Reading the interface of a minibinder against an ACT domain

The edge of a beta sheet offers backbone groups that need hydrogen-bond partners, while a helix beside it presents a mixture of oily and charged side chains. A binder at such a site faces both kinds of chemistry at once. That is the problem posed by this target, an ACT domain-containing protein from Alphaproteobacteria.

Target sequence: MAMPTLSAPSAESRPYDADTTACFSVQANADPGVMSRVLELFAKRGLVPTSWHSRVGGIRGDELIIDLQMHGMVPSEAEFVAACLRQIPDVDSVLTSERFRAAAE

Starting minibinder, 64 residues: NPPKFIELTILIKTIKDKDGEPVILATVIFLYDDGETKIEIRIFKDMFELIDYSIGPFDILDYE

A model of the two together, with the target as the first chain:
């Protein structure tokens, strides 16, 4: 399906897995507008990140690296969100990973 | 010269206010290039208010 559902999912209609945390790593140009756009993408979907960490990096201080986590977000939704994030101007790359609540270490 | 902050950490929880409305409790940690940190714990009405707070004063490219 090229397009998701017609409306942003609500808590009752959105898949949710309390044992999963979606982790996003966003590498972008160091532009304060990028942080706003990333956060707004989550806010508009009714998503509240569990944590956010951003720092300026690169040899000229021109990179912005944003790591954020979403408790309960399933991999398929994380992939959709990552695709949306990659469309934001000045975003160079988005990596996703999953942290699962393991029964054993 | 004033120090530049170089890292922003936000720890976010959704809680309810006295009227039962969802609000955001956020711990915002600024790390400066001299090694100093500033920690603020604030309640925001929603994510948009948190964005305004975290982005408005957080302009690390224009701090100096």
């Amino acid at each position: 399906m090229a397009m998701p559902t017609l409306s942003a999912p609500s808590a009752e209609s959105r898949p949710y897995d309390a044992d999963t945390t979606a982790c996003f790593s966003v590498q972008a140009n160091a532009d304060p507008g990028v942080m706003s756009r990333v956060l707004e993408l989550f806010a508009k979907r009714g998503l509240v990140p569990t944590s956010w960490h951003s720092r300026v990096g690169g040899i000229r201080g021109d990179e912005l690296i944003i790591d954020l986590q979403m408790h309960g977000m399933v991999p398929s939704e994380a992939e959709f969100v990552a695709a949306c994030l990659r469309q934001i101007p000045d975003v160079d790359s988005v990596l996703t990973s999953e942290r699962f609540r393991a029964a054993a270490e | 010269n004033p120090p530049k902050f170089i890292e922003l950490t936000i720890l976010i929880k959704t809680i309810k206010d006295k009227d039962g409305e969802p609000v955001i409790l956020a711990t915002v940690i600024f790390l400066y290039d001299d090694g100093e940190t500033k920690i603020e714990i604030r309640i925001f009405k929603d994510m948009f208010e948190l964005i305004d707070y975290s982005i408005g004063p957080f302009d690390i490219l224009d701090y100096e």

The binder lays its first strand along the target's strand and rests its helix against the target's helix. Every structure here is a computed model and every outcome a prediction, with nothing measured. Each variant is made from, and compared with, the best design so far, called the baseline.

1. L61A shortens Leu61, a residue of the binder's helix with no lasting contact with the target. If this is the only difference from the baseline, does binding remain the same? Yes, it is predicted to stay about the same. Ala61 makes no steady contact either, so there is probably little to lose here in this design. The baseline keeps Leu61.

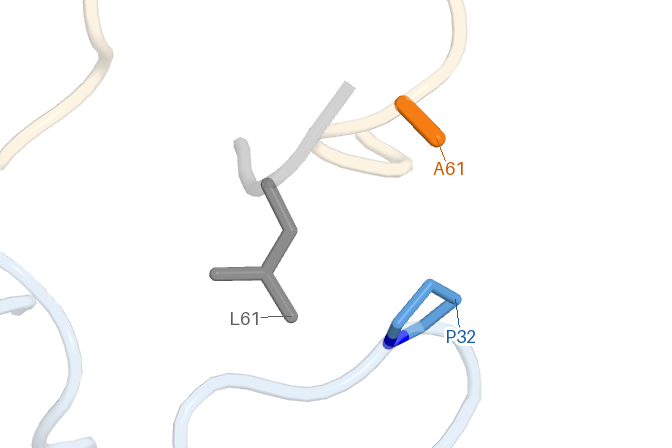
L61A near target Pro32, with the old side chain gray, the new one orange and the target blue. These views use one predicted model apiece and draw its polar contacts as dashes; the description keeps to bonds found in a majority of the models.

2. I12K puts lysine in the binder's first strand, where Ile12 rests on target Pro49 and shares a backbone hydrogen bond with target Thr50. How would you characterise the outcome? Predicted binding is severely impaired, and the variant cannot be placed reliably on the target. A charged amine is probably a poor replacement for hydrocarbon against a proline ring. Ile12 stays.

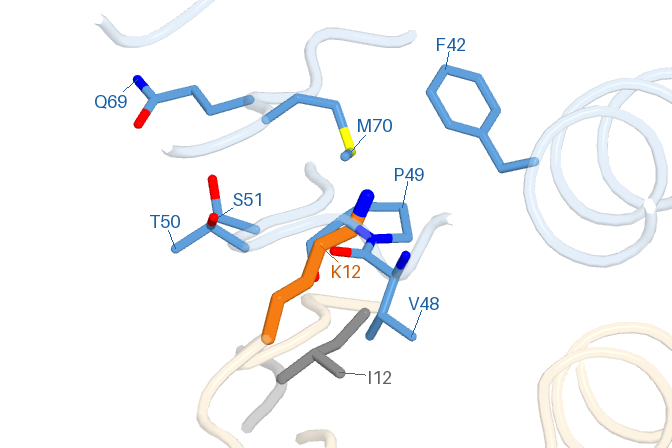
I12K with nearby target residues, including Val48, Pro49 and Thr50.

3. L11H changes the neighbouring binder residue, Leu11, which only grazes target Thr50 and Ser51. Which way does affinity move? Essentially nowhere, by prediction. His11 grazes the same pair, and new contacts from binder Phe48 to target Glu40 and from binder Phe58 to target Ser54 and Arg55 bring no clear benefit. Side chains alternate sides along a strand, so this one probably points away from the main interface. The mutation is not kept.

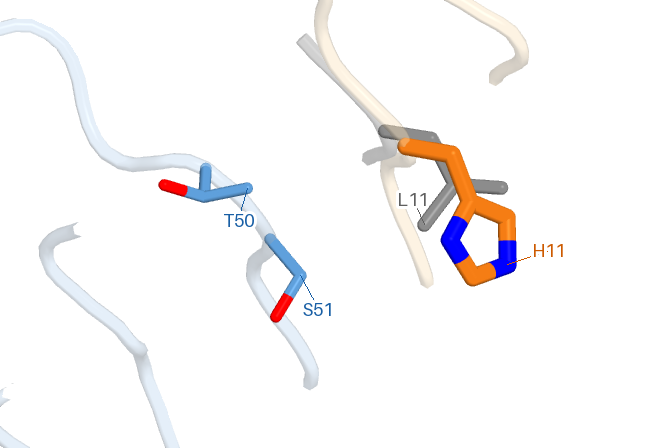
L11H beside target Thr50 and Ser51.

4. E7T replaces Glu7 of the binder's first strand, which hydrogen-bonds to target His53 and lies against target Arg55. With this change alone, does binding hold steady? No, it is predicted to decrease, and no dependable bound arrangement emerges. Threonine suits strands, but it lacks the reach and negative charge that may suit glutamate to these neighbours. Glu7 stays.

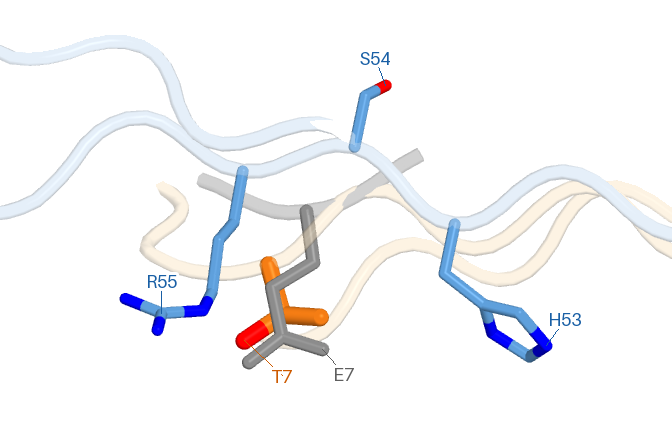
E7T beside target His53, Ser54 and Arg55.

5. F58W enlarges the ring of Phe58, which reaches from the binder's helix to target Met35. How does binding fare? It is about unchanged in the prediction. Trp58 keeps the Met35 contact and also touches target Arg55, Val56 and Leu64. There appears to be room for a larger ring, but touching more residues need not mean a better fit. The baseline keeps Phe58.

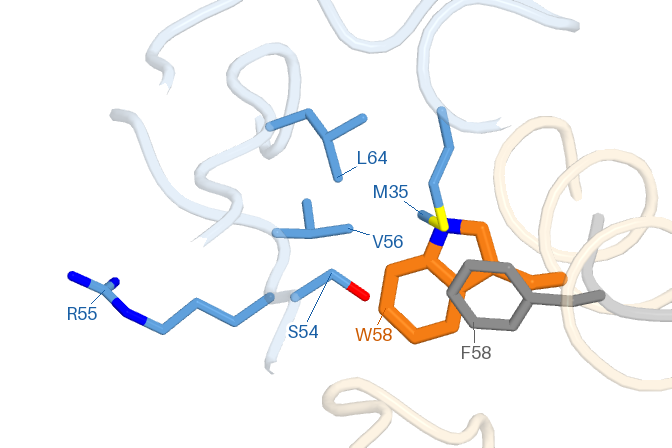
F58W among target Met35, Ser54, Arg55, Val56 and Leu64.

6. I10Y puts an aromatic ring in the binder's first strand, where Ile10 both leans on target Trp52 and pairs with its backbone. In which direction does affinity go? Predicted affinity goes downward. With no trustworthy model of the complex, the cause is uncertain, but tyrosine may be too bulky for the space beside the tryptophan. Ile10 stays.

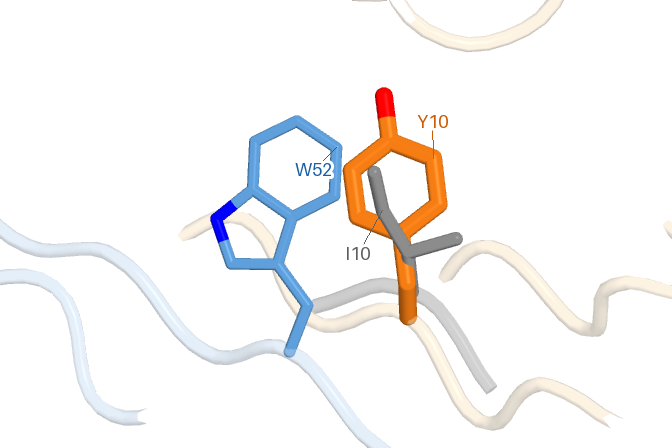
I10Y next to target Trp52.

7. E7Y returns to binder Glu7, the partner of target His53 and Arg55. If tyrosine is the only difference, is binding the same? No, it is expected to weaken, and the variant's position on the target is uncertain. A large neutral residue now joins a small one in falling short, which suggests that the carboxylate matters more than size. The baseline is unchanged.

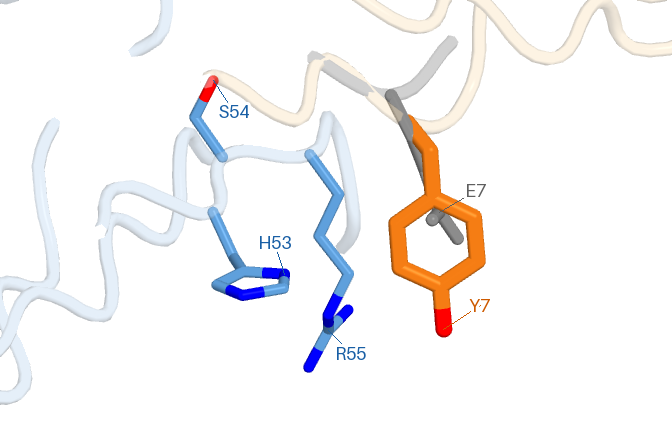
E7Y beside target His53, Ser54 and Arg55.

8. M47S shortens Met47, which extends from the binder's helix to target Ala43, Val48 and Pro49. How would you describe the effect on binding? It is greatly impaired in the prediction, with no convincing complex. Small, polar serine probably cannot cover this nonpolar patch as methionine does. Met47 stays.

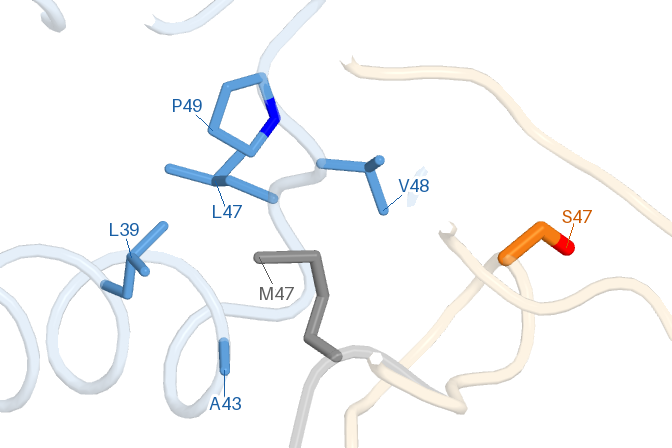
M47S near target Leu39, Ala43, Leu47, Val48 and Pro49.

9. I10N gives the binder a polar amide where Ile10 meets target Trp52 through both side chain and backbone. Where does affinity go? Sharply downward, by prediction, and the binder has no well-defined placement. Asparagine is not far from isoleucine in size, but it is costly to bury and less suited to strands, so packing and pairing may both suffer. The mutation is dropped.

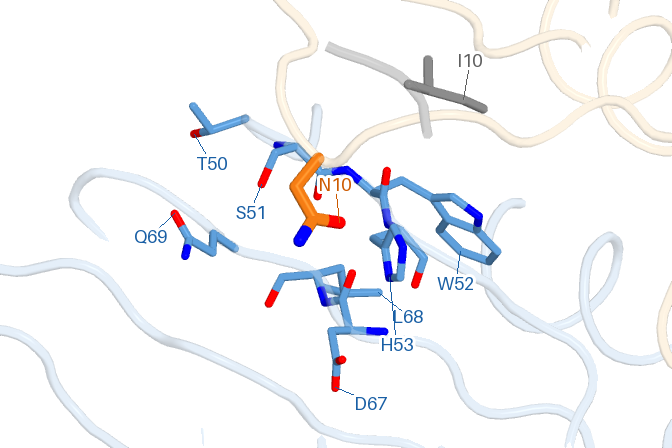
I10N with target residues including Ser51, Trp52 and His53.

10. M47Y sets a ring where binder Met47 touches target Ala43, Val48 and Pro49. Is binding the same after this one swap? No, it is predicted to fall steeply, and the contacts cannot be read with confidence. Since serine also fares badly, the patch seems to favor a flexible nonpolar chain, which rigid, hydroxyl-tipped tyrosine cannot imitate. Met47 remains.

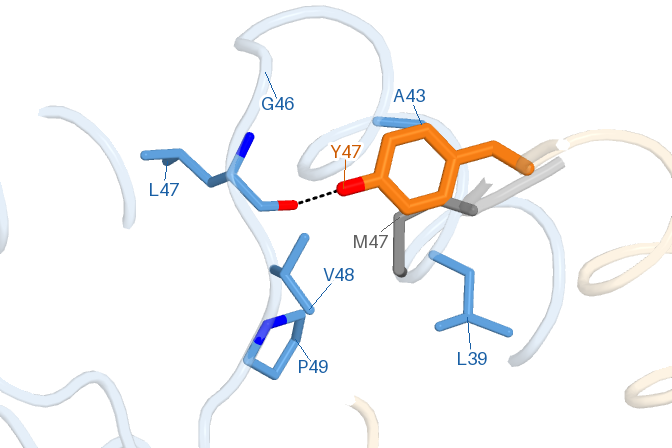
M47Y with target residues including Ala43, Val48 and Pro49.

11. I12E places an acid at binder Ile12, which covers target Pro49 and pairs with the backbone of target Thr50. What is the outcome for binding? The prediction is a severe impairment, without a reliable bound structure. Both signs of charge now do poorly here, pointing to lost hydrophobic contact and the cost of taking a charge out of water. Ile12 remains.

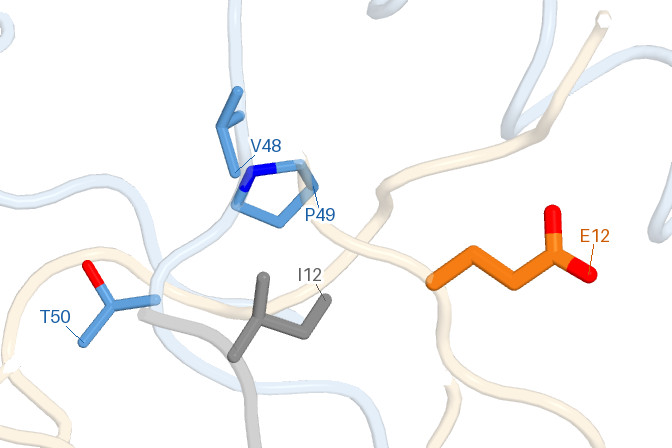
I12E beside target Val48, Pro49 and Thr50.

12. L8D alters Leu8 in the binder's first strand, whose backbone hydrogen-bonds to that of target Ser54. Which way does affinity shift? Far downward in the prediction, leaving no clear binding geometry. The backbone contact alone does not explain this, since aspartate has the same backbone groups. It is a poor strand former, however, and may bring charge into oily surroundings. Leu8 stays.

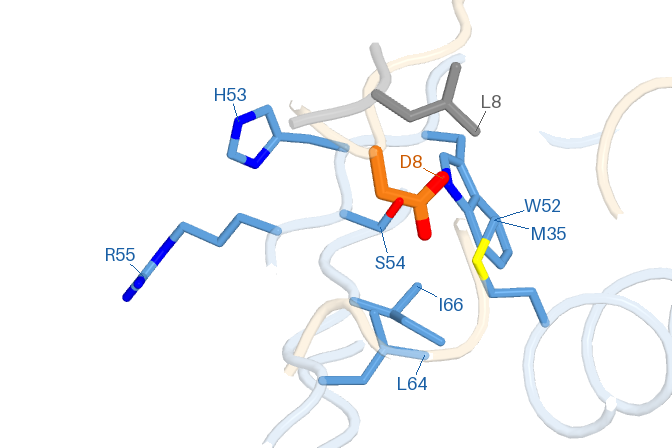
L8D with target residues including Met35, Trp52 and Ser54.

13. D62I swaps an acid for a hydrocarbon late in the binder's helix, where Asp62 has no persistent target contact. If nothing else is mutated, does binding remain the same? No, it is predicted to increase greatly. Ile62 nestles against target Ala30, Asp31, Pro32 and Met35, probably burying surface that aspartate would avoid, especially beside another acid.

    Elsewhere, binder Thr9 gains a hydrogen bond to target His53, and binder Ile24 and Phe48 reach target Val48 and Lys44, respectively. The hydrogen bonds from binder Ile6 to target Val56 and from binder Glu7 to target His53 disappear, as does the contact of binder Ile55 with target Met35. This variant becomes the baseline.

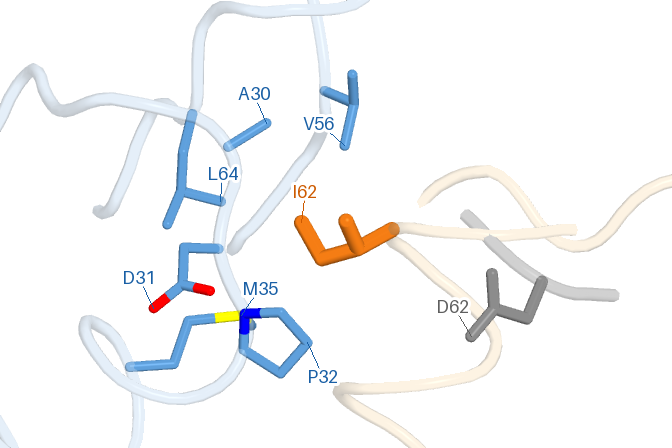
D62I with target residues including Ala30, Asp31, Pro32 and Met35.

14. I55K adds a charge to the binder's helix at Ile55, which now only brushes target Ser36. How would you characterise the result? Predicted binding improves. Lys55 brushes Ser36 just as lightly, while binder Leu61 gains contact with target Met35. The local contacts do not explain the gain, though lysine may suit a position largely open to water. The baseline becomes I55K/D62I.

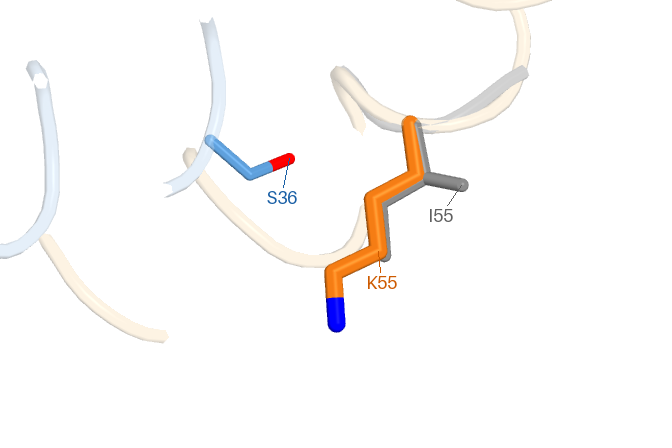
I55K beside target Ser36.

15. I10V trims one carbon from binder Ile10, the strand partner of target Trp52. In which direction does affinity move? Downward, according to the prediction. Val10 retains both the backbone bond and the packing, but its surroundings shift. Binder Ile12 trades target Val48 for Trp52, and binder Leu50 and Ile51 reach target Trp52 and Ser36, respectively. Meanwhile, binder Phe58 leaves target Pro32 and binder Leu61 leaves target Met35. Isoleucine seems to fill this space best of the residues tried, and it stays.

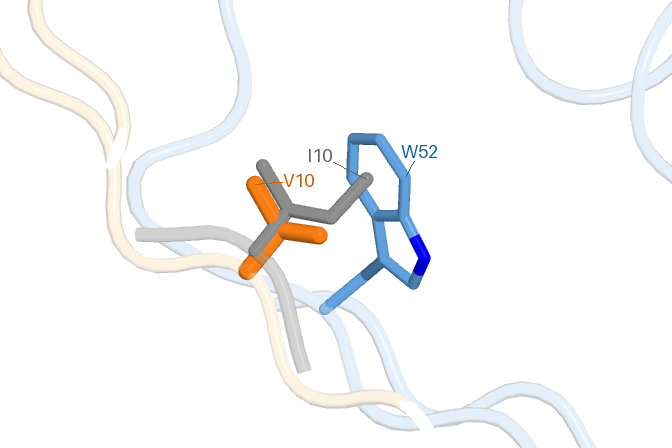
I10V next to target Trp52.

16. D59V puts a branched hydrocarbon in the binder's helix, where Asp59 lies against target Pro32. Would binding be the same with only this mutation? No, it is predicted to drop sharply, and the variant finds no credible seat on the target. The proline contact offers little explanation, but the carboxylate may support the local shape or a favorable electrostatic interaction. Asp59 stays.

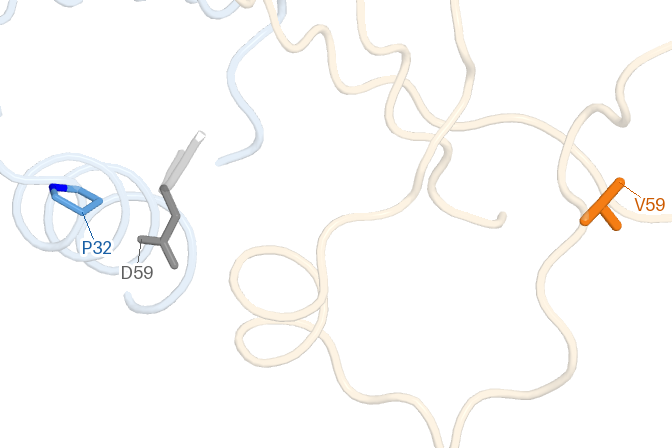
D59V near target Pro32.

17. I51V shortens Ile51, which sits on the binder's helix against target Leu39 and Glu40. What becomes of binding? It is strongly impaired in the prediction. Val51 still touches both residues, and binder Lys55 settles against target Ser36. However, binder Thr9 loses its hydrogen bond to target His53, and binder Ile12 and Phe58 part from target Val48 and Leu39, respectively. The extra carbon may help set how the helices meet, and valine is also less at home in a helix. Ile51 stays.

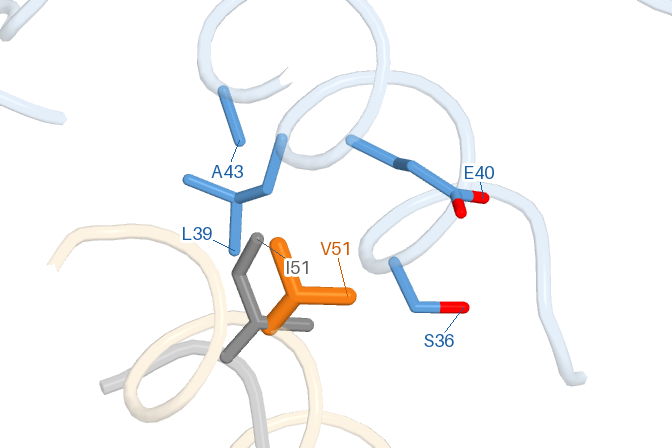
I51V among target Ser36, Leu39, Glu40 and Ala43.

18. E64N puts a neutral amide at the binder's terminal loop residue, Glu64, which has no stable contact with the target. Which way does affinity go? Predicted affinity goes upward. Asn64 makes no steady contact either, and binder Ile12 loses touch with target Val48, so the contacts leave the gain unexplained. Less negative charge at this end may help. The mutation joins the baseline.

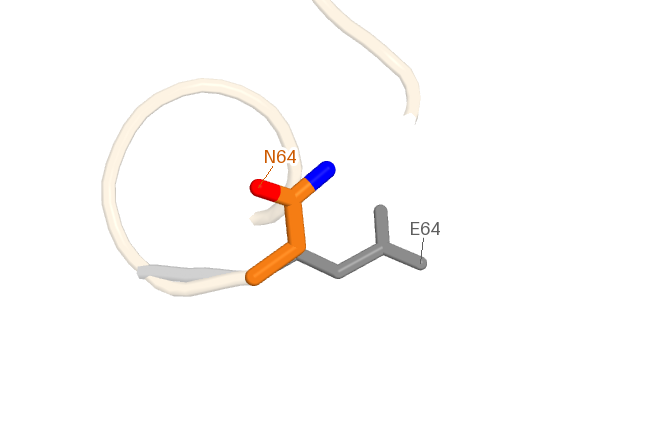
E64N, with no target residue close enough to be drawn.

19. D59A offers a small, helix-friendly side chain in place of binder Asp59, which touches target Pro32. If this is the sole difference, does binding remain the same? No, a large decrease is predicted, with no reliable arrangement of the complex. Alanine fares badly as valine does, so losing the aspartate is a likelier cause than valine's branching. The baseline keeps Asp59.

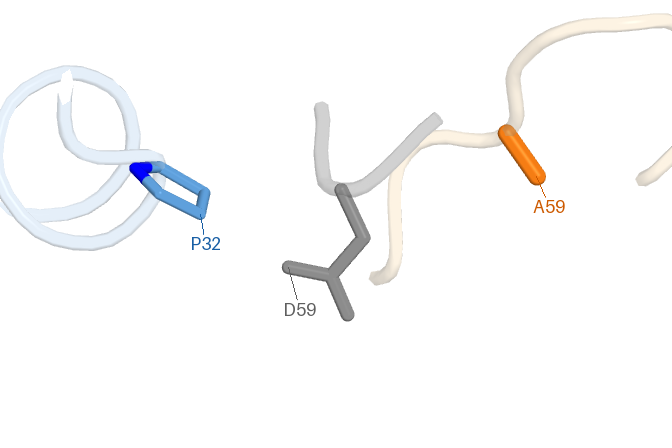
D59A near target Pro32.

The best design of the series is I55K/D62I/E64N. It is predicted to bind far better than the start, and its interface is modelled with confidence.

Final sequence: NPPKFIELTILIKTIKDKDGEPVILATVIFLYDDGETKIEIRIFKDMFELIDYSKGPFDILIYN

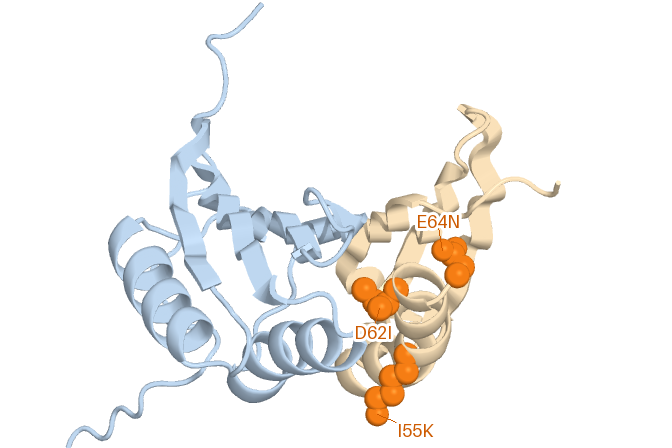
The whole final complex, with the target pale blue, the binder pale orange and the side chains that differ from the start as orange spheres.

What does this target want from a binder? The predictions favor a paired strand with well-fitted hydrophobic side chains. Binder Leu8, Ile10 and Ile12 bond to the backbones of target Ser54, Trp52 and Thr50, respectively, and the two isoleucines also cover target Trp52 and Pro49. At binder position 7, beside target Arg55, glutamate is preferred to threonine or tyrosine.

Along the binder's helix, the predictions favor flexible Met47 over target Ala43, Val48 and Pro49, the full bulk of Ile51 against target Leu39 and Glu40, and hydrophobic Ile62 by target Pro32 and Met35. Binder position 58 accepts either phenylalanine or tryptophan in the starting design, whereas position 59 favors aspartate. At the binder's margins, Lys55 and Asn64 help for less certain reasons.

The predictions argue against aspartate at binder position 8, either charge at 12, a larger, smaller or polar residue at 10, serine or tyrosine at 47, a shorter chain at 51, and small hydrocarbons in place of the acid at 59.